Scientist: The target is the Transport-associated OB type 2 domain-containing protein from Amycolatopsis albispora.

Target sequence: MVEFDSPYGAAVAKWAGPVSTGEVELEIAELLTWGPTPERAPRLAWREGRIELVGLVESALGDDLFAVRLGSSVVTMEIPTGEEIHGKWILVTIEPGQLTLYPYTS

Starting binder: MKLIVEISPLMYRALQKIIIAMKAGQKISQEEFFEMISDFTPPLAERLRTLLLKRAKSLSKSGSEDDQKGAAFLNNIADFAKAYIKKKESQ

Predicted structure:
Amino acid sequence: MVEFDSPYGAAVAKWAGPVSTGEVELEIAELLTWGPTPERAPRLAWREGRIELVGLVESALGDDLFAVRLGSSVVTMEIPTGEEIHGKWILVTIEPGQLTLYPYTS
Amino acid sequence: MKLIVEISPLMYRALQKIIIAMKAGQKISQEEFFEMISDFTPPLAERLRTLLLKRAKSLSKSGSEDDQKGAAFLNNIADFAKAYIKKKESQ
């Protein structure tokens, strides 16, 4: 587990590659808790033993795959839902072992 | 010690380009695909390949001819991702 800062807050994650500053992709292995939120500011931060992600569901990419926007960033994630969630702000609660960062080449 | 990261839109942009081409019936060459994902590390390209294969599998279960064509398209791009990974790992 490595601590990191982003424009949306401070959190912790596993790394799928060399640990370095730079561009990354997020993977969330399993969603335990997610739902609508009145929050309207993107967030990716450690809070009371869990990581909280707040973002806007911008696109459905097929099946359970969605693009969730955090400002200029986009996180692709699987959200197992039978409902239309496009255009909704969601809060996702993530256990530390569920979050993995994938570095891009520099 | 602070590790500062930027969360990139590049995976999303690649997925969008691939899905748009699929729906428009446009082909993507291996060379065009490699350029599209030129910043991807092998683990990231493998994640992309996994997502494409999962979508292709879902489309292949449909009775729609368009969905069958889409599945074939995505399987072909997934093969390009496999070739990309092999190329990168040999360097």

All structures and binding effects here are computed, not measured.

In the first step, what happens to affinity when D39N/R47K is introduced into the binder?

Colleague: Predicted affinity holds about steady, so the starting design remains the reference. Binder Asn39 keeps the backbone hydrogen bonds to target Thr105. Lys47 loses arginine's packing against target Tyr102 but still pairs with Glu27, so the positive charge may be what matters.

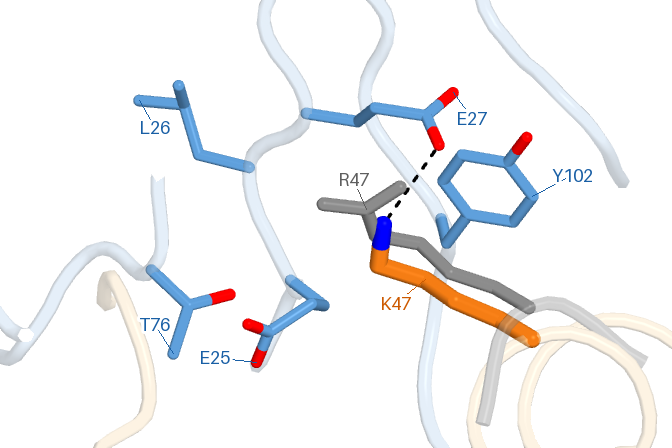
R47K near target Glu27 and Tyr102, with the old side chain gray, the new one orange and target residues blue. Dashes in these pictures mark polar contacts in a single prediction; the text follows the consensus of the predictions, so the two can differ.

Scientist: Does I7Y/T41E/P43T compromise recognition of the target?

Colleague: Yes, predicted recognition is severely compromised. No reliable bound arrangement emerges, so there are no new contacts to interpret. Binder Ile7, in the first strand, sits against target Tyr8, Leu26 and Ser73, where tyrosine may be too bulky. The contacts of Thr41 and Pro43 with the target's C-terminal stretch are also at stake.

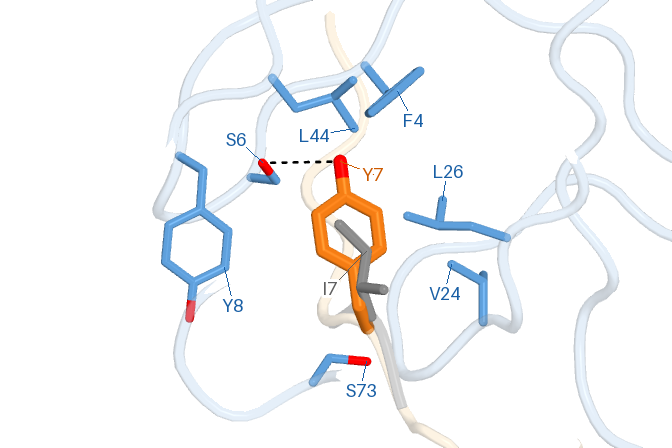
I7Y near target Tyr8, Leu26 and Ser73.

Scientist: What does L3K/D39R do to affinity?

Colleague: It leaves predicted affinity about where it is. Binder loop residue Arg39 gains a salt bridge to target Glu23 and lies against Tyr104, while Lys3 gives up leucine's hydrophobic contacts with target Trp15 and Val19. Gain and loss may cancel.

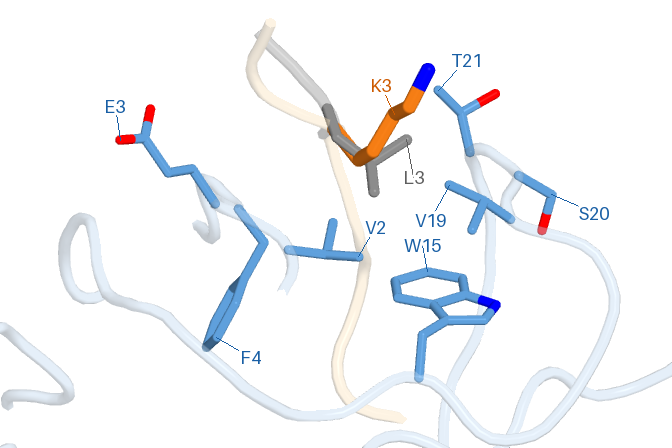
L3K near target Val2, Trp15 and Val19.

Scientist: Should I prioritize I7V/P43V/S58N?

Colleague: No, predicted binding falls. Binder Val7 and Val43 keep the old contacts, but Asn58 loses serine's hydrogen bond to target Asp63. The binder's 39–41 loop also loses hydrogen bonds to target Pro103 and Thr105, perhaps because replacing the rigid proline nearby loosens it.

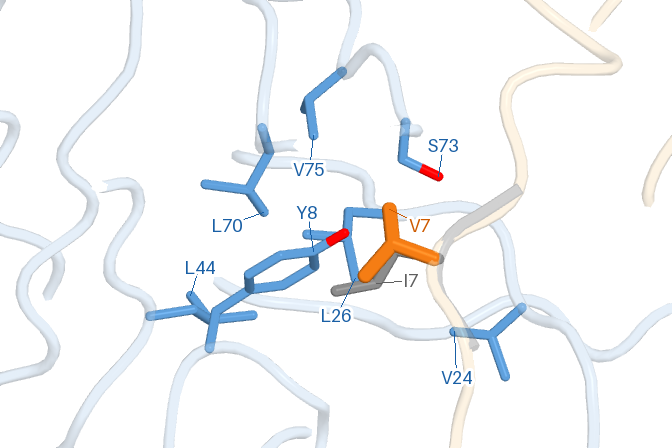
I7V near target Tyr8, Leu26 and Leu70.

Scientist: Is E6Q/L51K tolerated without loss of affinity?

Colleague: Yes, predicted affinity even improves, and this becomes the reference. Binder Gln6 keeps the strand's backbone pairing with target Gly22 and Val24, touches Pro7, and removes a negative charge beside Glu23. In the third helix, Lys51 trades leucine's contact with target Leu65 for a salt bridge to Glu27. Both plausibly suit this acidic surface, though their shares can't be separated.

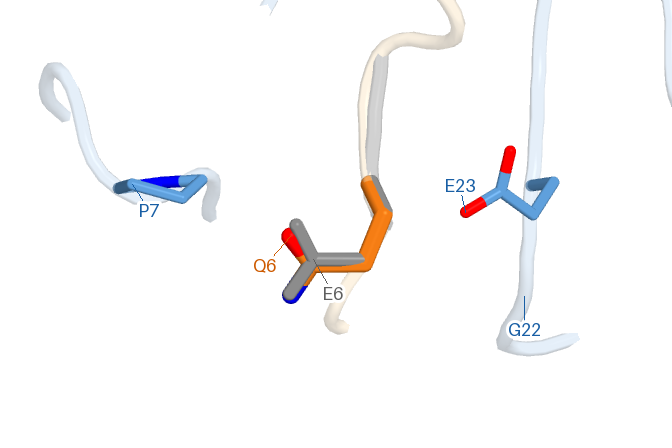
E6Q near target Pro7, Gly22 and Glu23.

Scientist: Does the Q6A/L15F/S58A variant bind less or more avidly than the reference?

Colleague: Far less avidly, the predictions say. Binder Ala6 keeps its backbone pairing but no longer reaches target Pro7 or Glu23, and Ala58 has no hydroxyl to offer Asp63. Phe15 gains contact with target Leu65, while binder Tyr12 loses its hydrogen bond to Ser59. The drop may be the sum of several small losses.

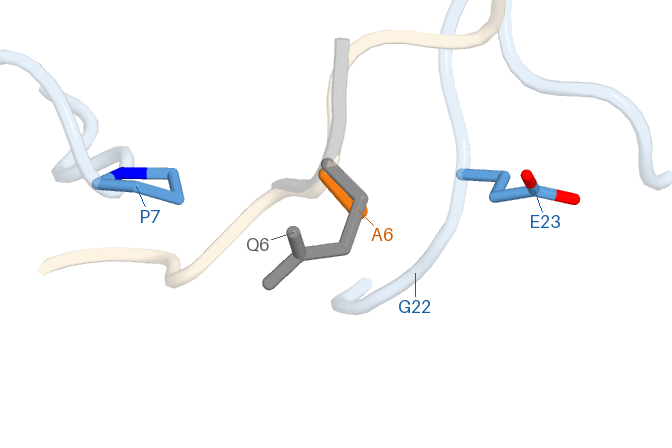
Q6A near target Pro7, Gly22 and Glu23.

Scientist: What happens to affinity with Q6H/L44N/R47M?

Colleague: Predicted affinity falls. Binder His6 loses contact with target Pro7 and Glu23. In the third helix, Asn44 hydrogen-bonds to the backbone of target Pro103 but abandons leucine's contacts with Glu25 and Tyr102. Met47 touches target Glu27 without a charge to pair with it, and the salt bridge from binder Lys51 goes too, likely leaving that acid poorly compensated.

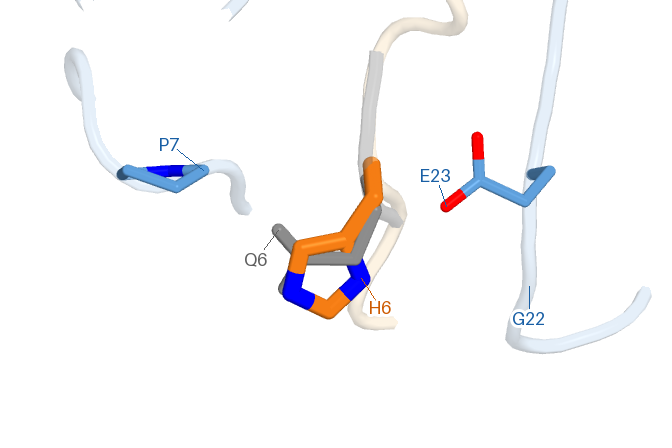
Q6H near target Pro7, Gly22 and Glu23.

Scientist: Does V5Y/M11P/L44E compromise recognition?

Colleague: Yes, heavily in the predictions, and the binder shifts position. Its Tyr5 still meets target Phe4, Trp15 and Val24, but the larger ring may displace the strand, since binder Leu3 loses its hold on Trp15 and Asp5. Pro11, in the first helix, lacks the backbone NH for a hydrogen bond, and the bond to target Tyr104 disappears. Glu44 brings a negative charge close to target Glu23.

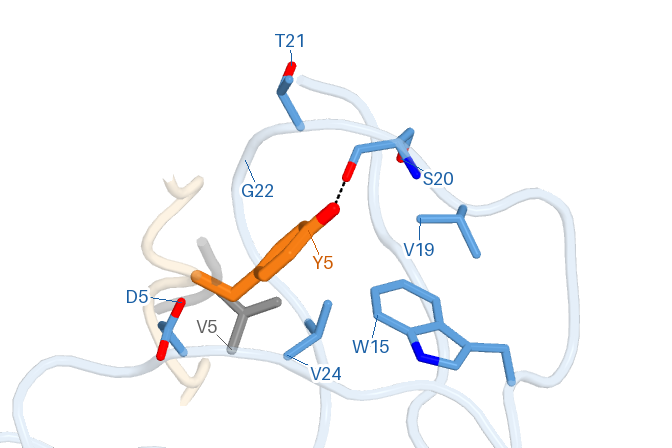
V5Y near target Trp15, Thr21 and Val24.

Scientist: What does M11Q/L15Q/K54R do to affinity?

Colleague: It reduces predicted affinity. Binder Gln11 hydrogen-bonds to target Glu25 and Glu27 but loses methionine's packing against Glu25 and the backbone bond to Tyr104. Gln15, like leucine, only grazes the target, and Arg54 keeps the salt bridge to target Glu78. Binder Tyr12 leaves target Ser59, so the more polar first helix may sit less well.

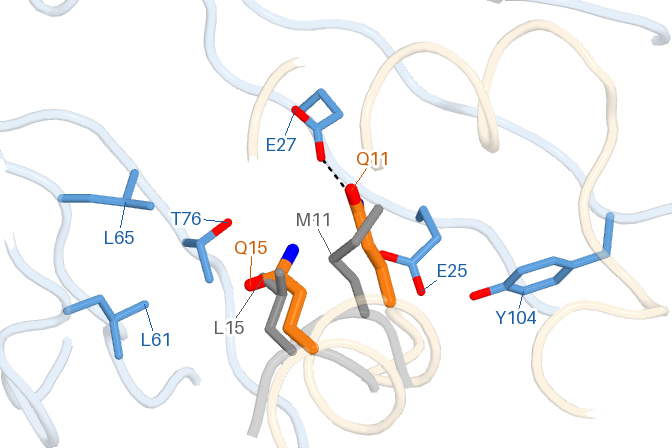
M11Q and L15Q near target Glu25, Glu27 and Leu61.

Scientist: Should I prioritize L3K/T41R?

Colleague: There's no particular reason to, as predicted binding is about unchanged. Binder Arg41 extends the loop's reach to target Pro18 and hydrogen-bonds to the backbone of Tyr104. Lys3 adds backbone pairing with target Glu3 but loses leucine's contacts with Phe4 and Trp15, which could offset that gain.

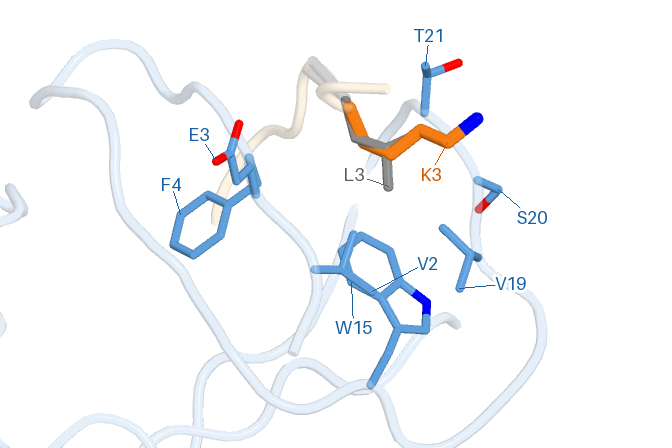
L3K near target Glu3, Phe4 and Trp15.

Scientist: Is S8G/D39R/T41R tolerated without loss of affinity?

Colleague: Yes, and predicted affinity improves, making this the new reference. Binder Arg39 forms a salt bridge with target Glu23, and Arg41 lies along Pro18, Pro103, Tyr104 and Thr105. Gly8 gives up serine's hydrogen bond to Glu23 but makes a backbone bond to Tyr104, and the backbone of binder Leu10 and Met11 now bonds to target Glu25. Each arginine is neutral when paired with L3K, so the gain could come from combining them, keeping Leu3, or adding glycine.

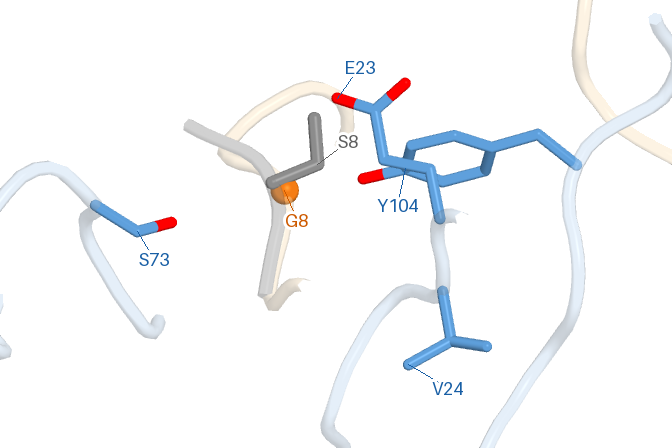
S8G near target Glu23, Val24 and Tyr104.

Scientist: Does the I7A/L44W variant bind less or more avidly than the reference?

Colleague: Much less avidly, by prediction. Binder Ala7 still touches target Leu26 but loses its packing against Ser73, probably leaving a gap. Trp44 contacts target Glu25, Glu27 and Tyr102 but loses Tyr104, suggesting that the big ring fits differently from leucine. Either could be responsible.

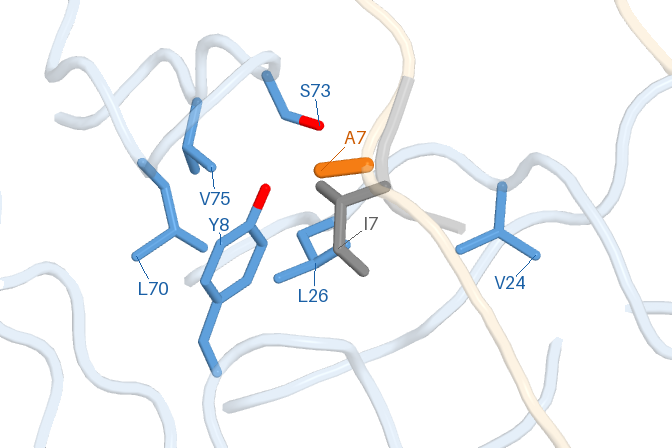
I7A near target Leu26, Leu70 and Ser73.

Scientist: What happens to affinity when Q6E/R39D/R41T is introduced?

Colleague: Predicted affinity falls with these returns to the starting residues. Binder Asp39 loses the salt bridge to target Glu23, and Thr41 no longer reaches Pro18. Glu6 makes the same contacts as glutamine but restores a negative charge beside Glu23. That supports a role for charge here, without singling out one mutation.

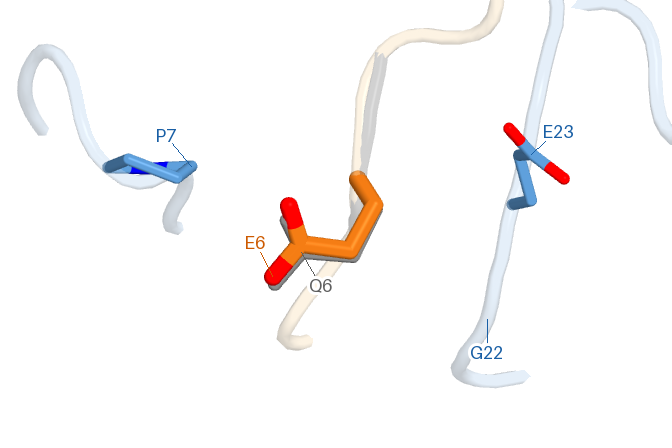
Q6E near target Pro7, Gly22 and Glu23.

Scientist: Does L3Y/K54A/R55G compromise recognition?

Colleague: No, predicted recognition is essentially unaffected, and the reference stays. Binder Tyr3 keeps target Val19 and Ser20 while trading Phe4 and Trp15 for Val2. Ala54 and Gly55 give up salt bridges to target Glu78 and Asp63. Those pairs may be worth little, as is common where water competes for the charges.

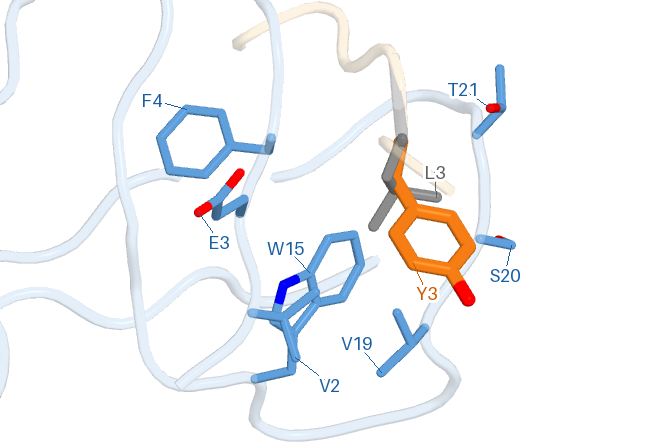
L3Y near target Val2, Val19 and Ser20.

Scientist: What does I7V/R55S do to affinity?

Colleague: It leaves predicted affinity roughly alone. Binder Val7 retains target Leu26 and Ser73 and adds Leu70, while Ser55 loses the salt bridge to Asp63 at no apparent cost. Valine seems adequate here, hinting that the earlier drop with I7V/P43V/S58N comes from the other mutations, although the reference differs.

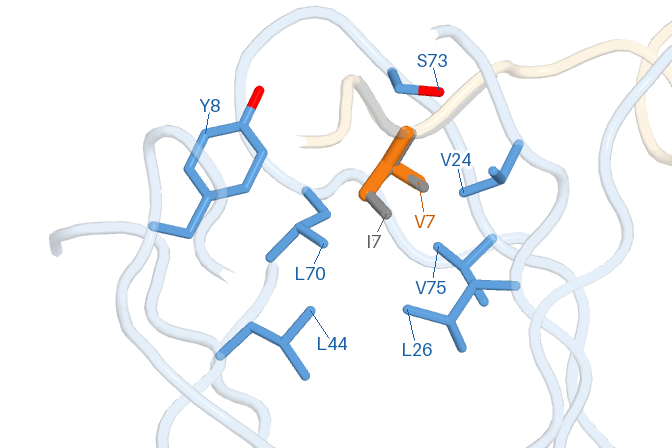
I7V near target Leu26, Leu70 and Ser73.

Scientist: Should I prioritize L15F/F40M?

Colleague: Not especially, since predicted binding barely changes. Binder Phe15 gains contact with target Leu65, while Met40 loses phenylalanine's faint touch on Thr105. Both positions look peripheral, so L15F alone is unlikely to explain the fall with Q6A/L15F/S58A.

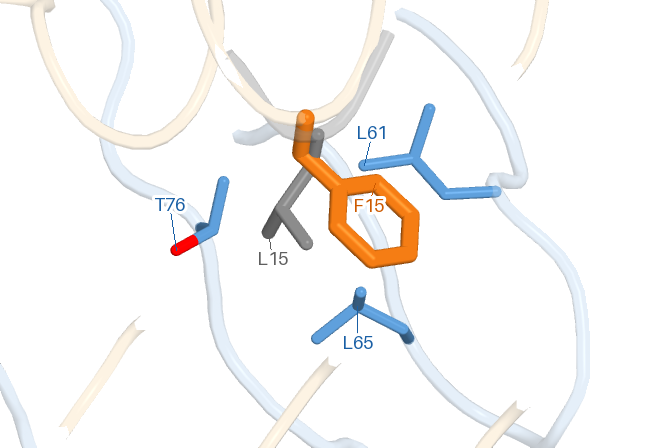
L15F near target Leu61, Leu65 and Thr76.

Scientist: Which design comes out best overall?

Colleague: The one carrying E6Q/S8G/D39R/T41R/L51K. It is predicted to bind far better than the start, with a confidently modelled interface.

Final binder: MKLIVQIGPLMYRALQKIIIAMKAGQKISQEEFFEMISRFRPPLAERLRTKLLKRAKSLSKSGSEDDQKGAAFLNNIADFAKAYIKKKESQ

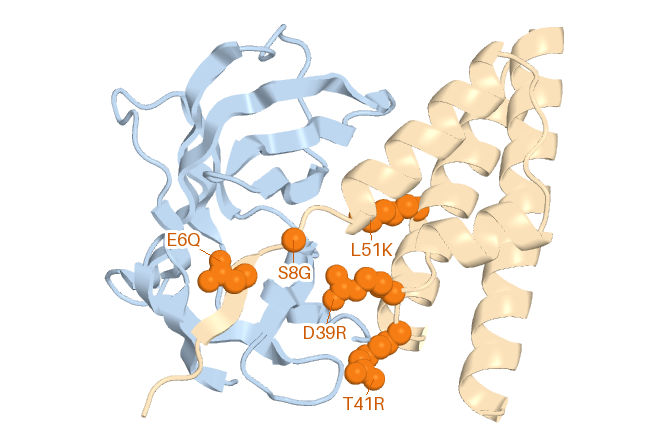
The final complex, with the target pale blue, the binder pale orange and side chains that differ from the start as orange spheres.

Scientist: So what does this target want from a binder?

Colleague: The predictions favor a binder strand that pairs with the backbone of target Asp5, Gly22 and Val24. It carries valine at position 5 against target Phe4 and Trp15, neutral glutamine at 6, and isoleucine or valine at 7 against Leu26. Binder Gly8 leads into a helix where Met11 meets target Glu25 and Tyr12 rests on Leu61, Ala67 and Val74.

They also favor positive charge facing the target's acids, with binder Arg39 at Glu23, and Arg47 and Lys51 at Glu27. Binder Arg41, Pro43 and Leu44 cover the stretch from target Tyr102 to Thr105, and Ser58 bonds to Asp63. Binder positions 3, 40, 54 and 55 look more forgiving, as does phenylalanine at 15.

Because the mutations come in groups, the warnings are inferences. The predictions disfavor acids near target Glu23, tyrosine at binder position 5, tyrosine or alanine at 7, proline or glutamine at 11, and polar or oversized replacements for Leu44.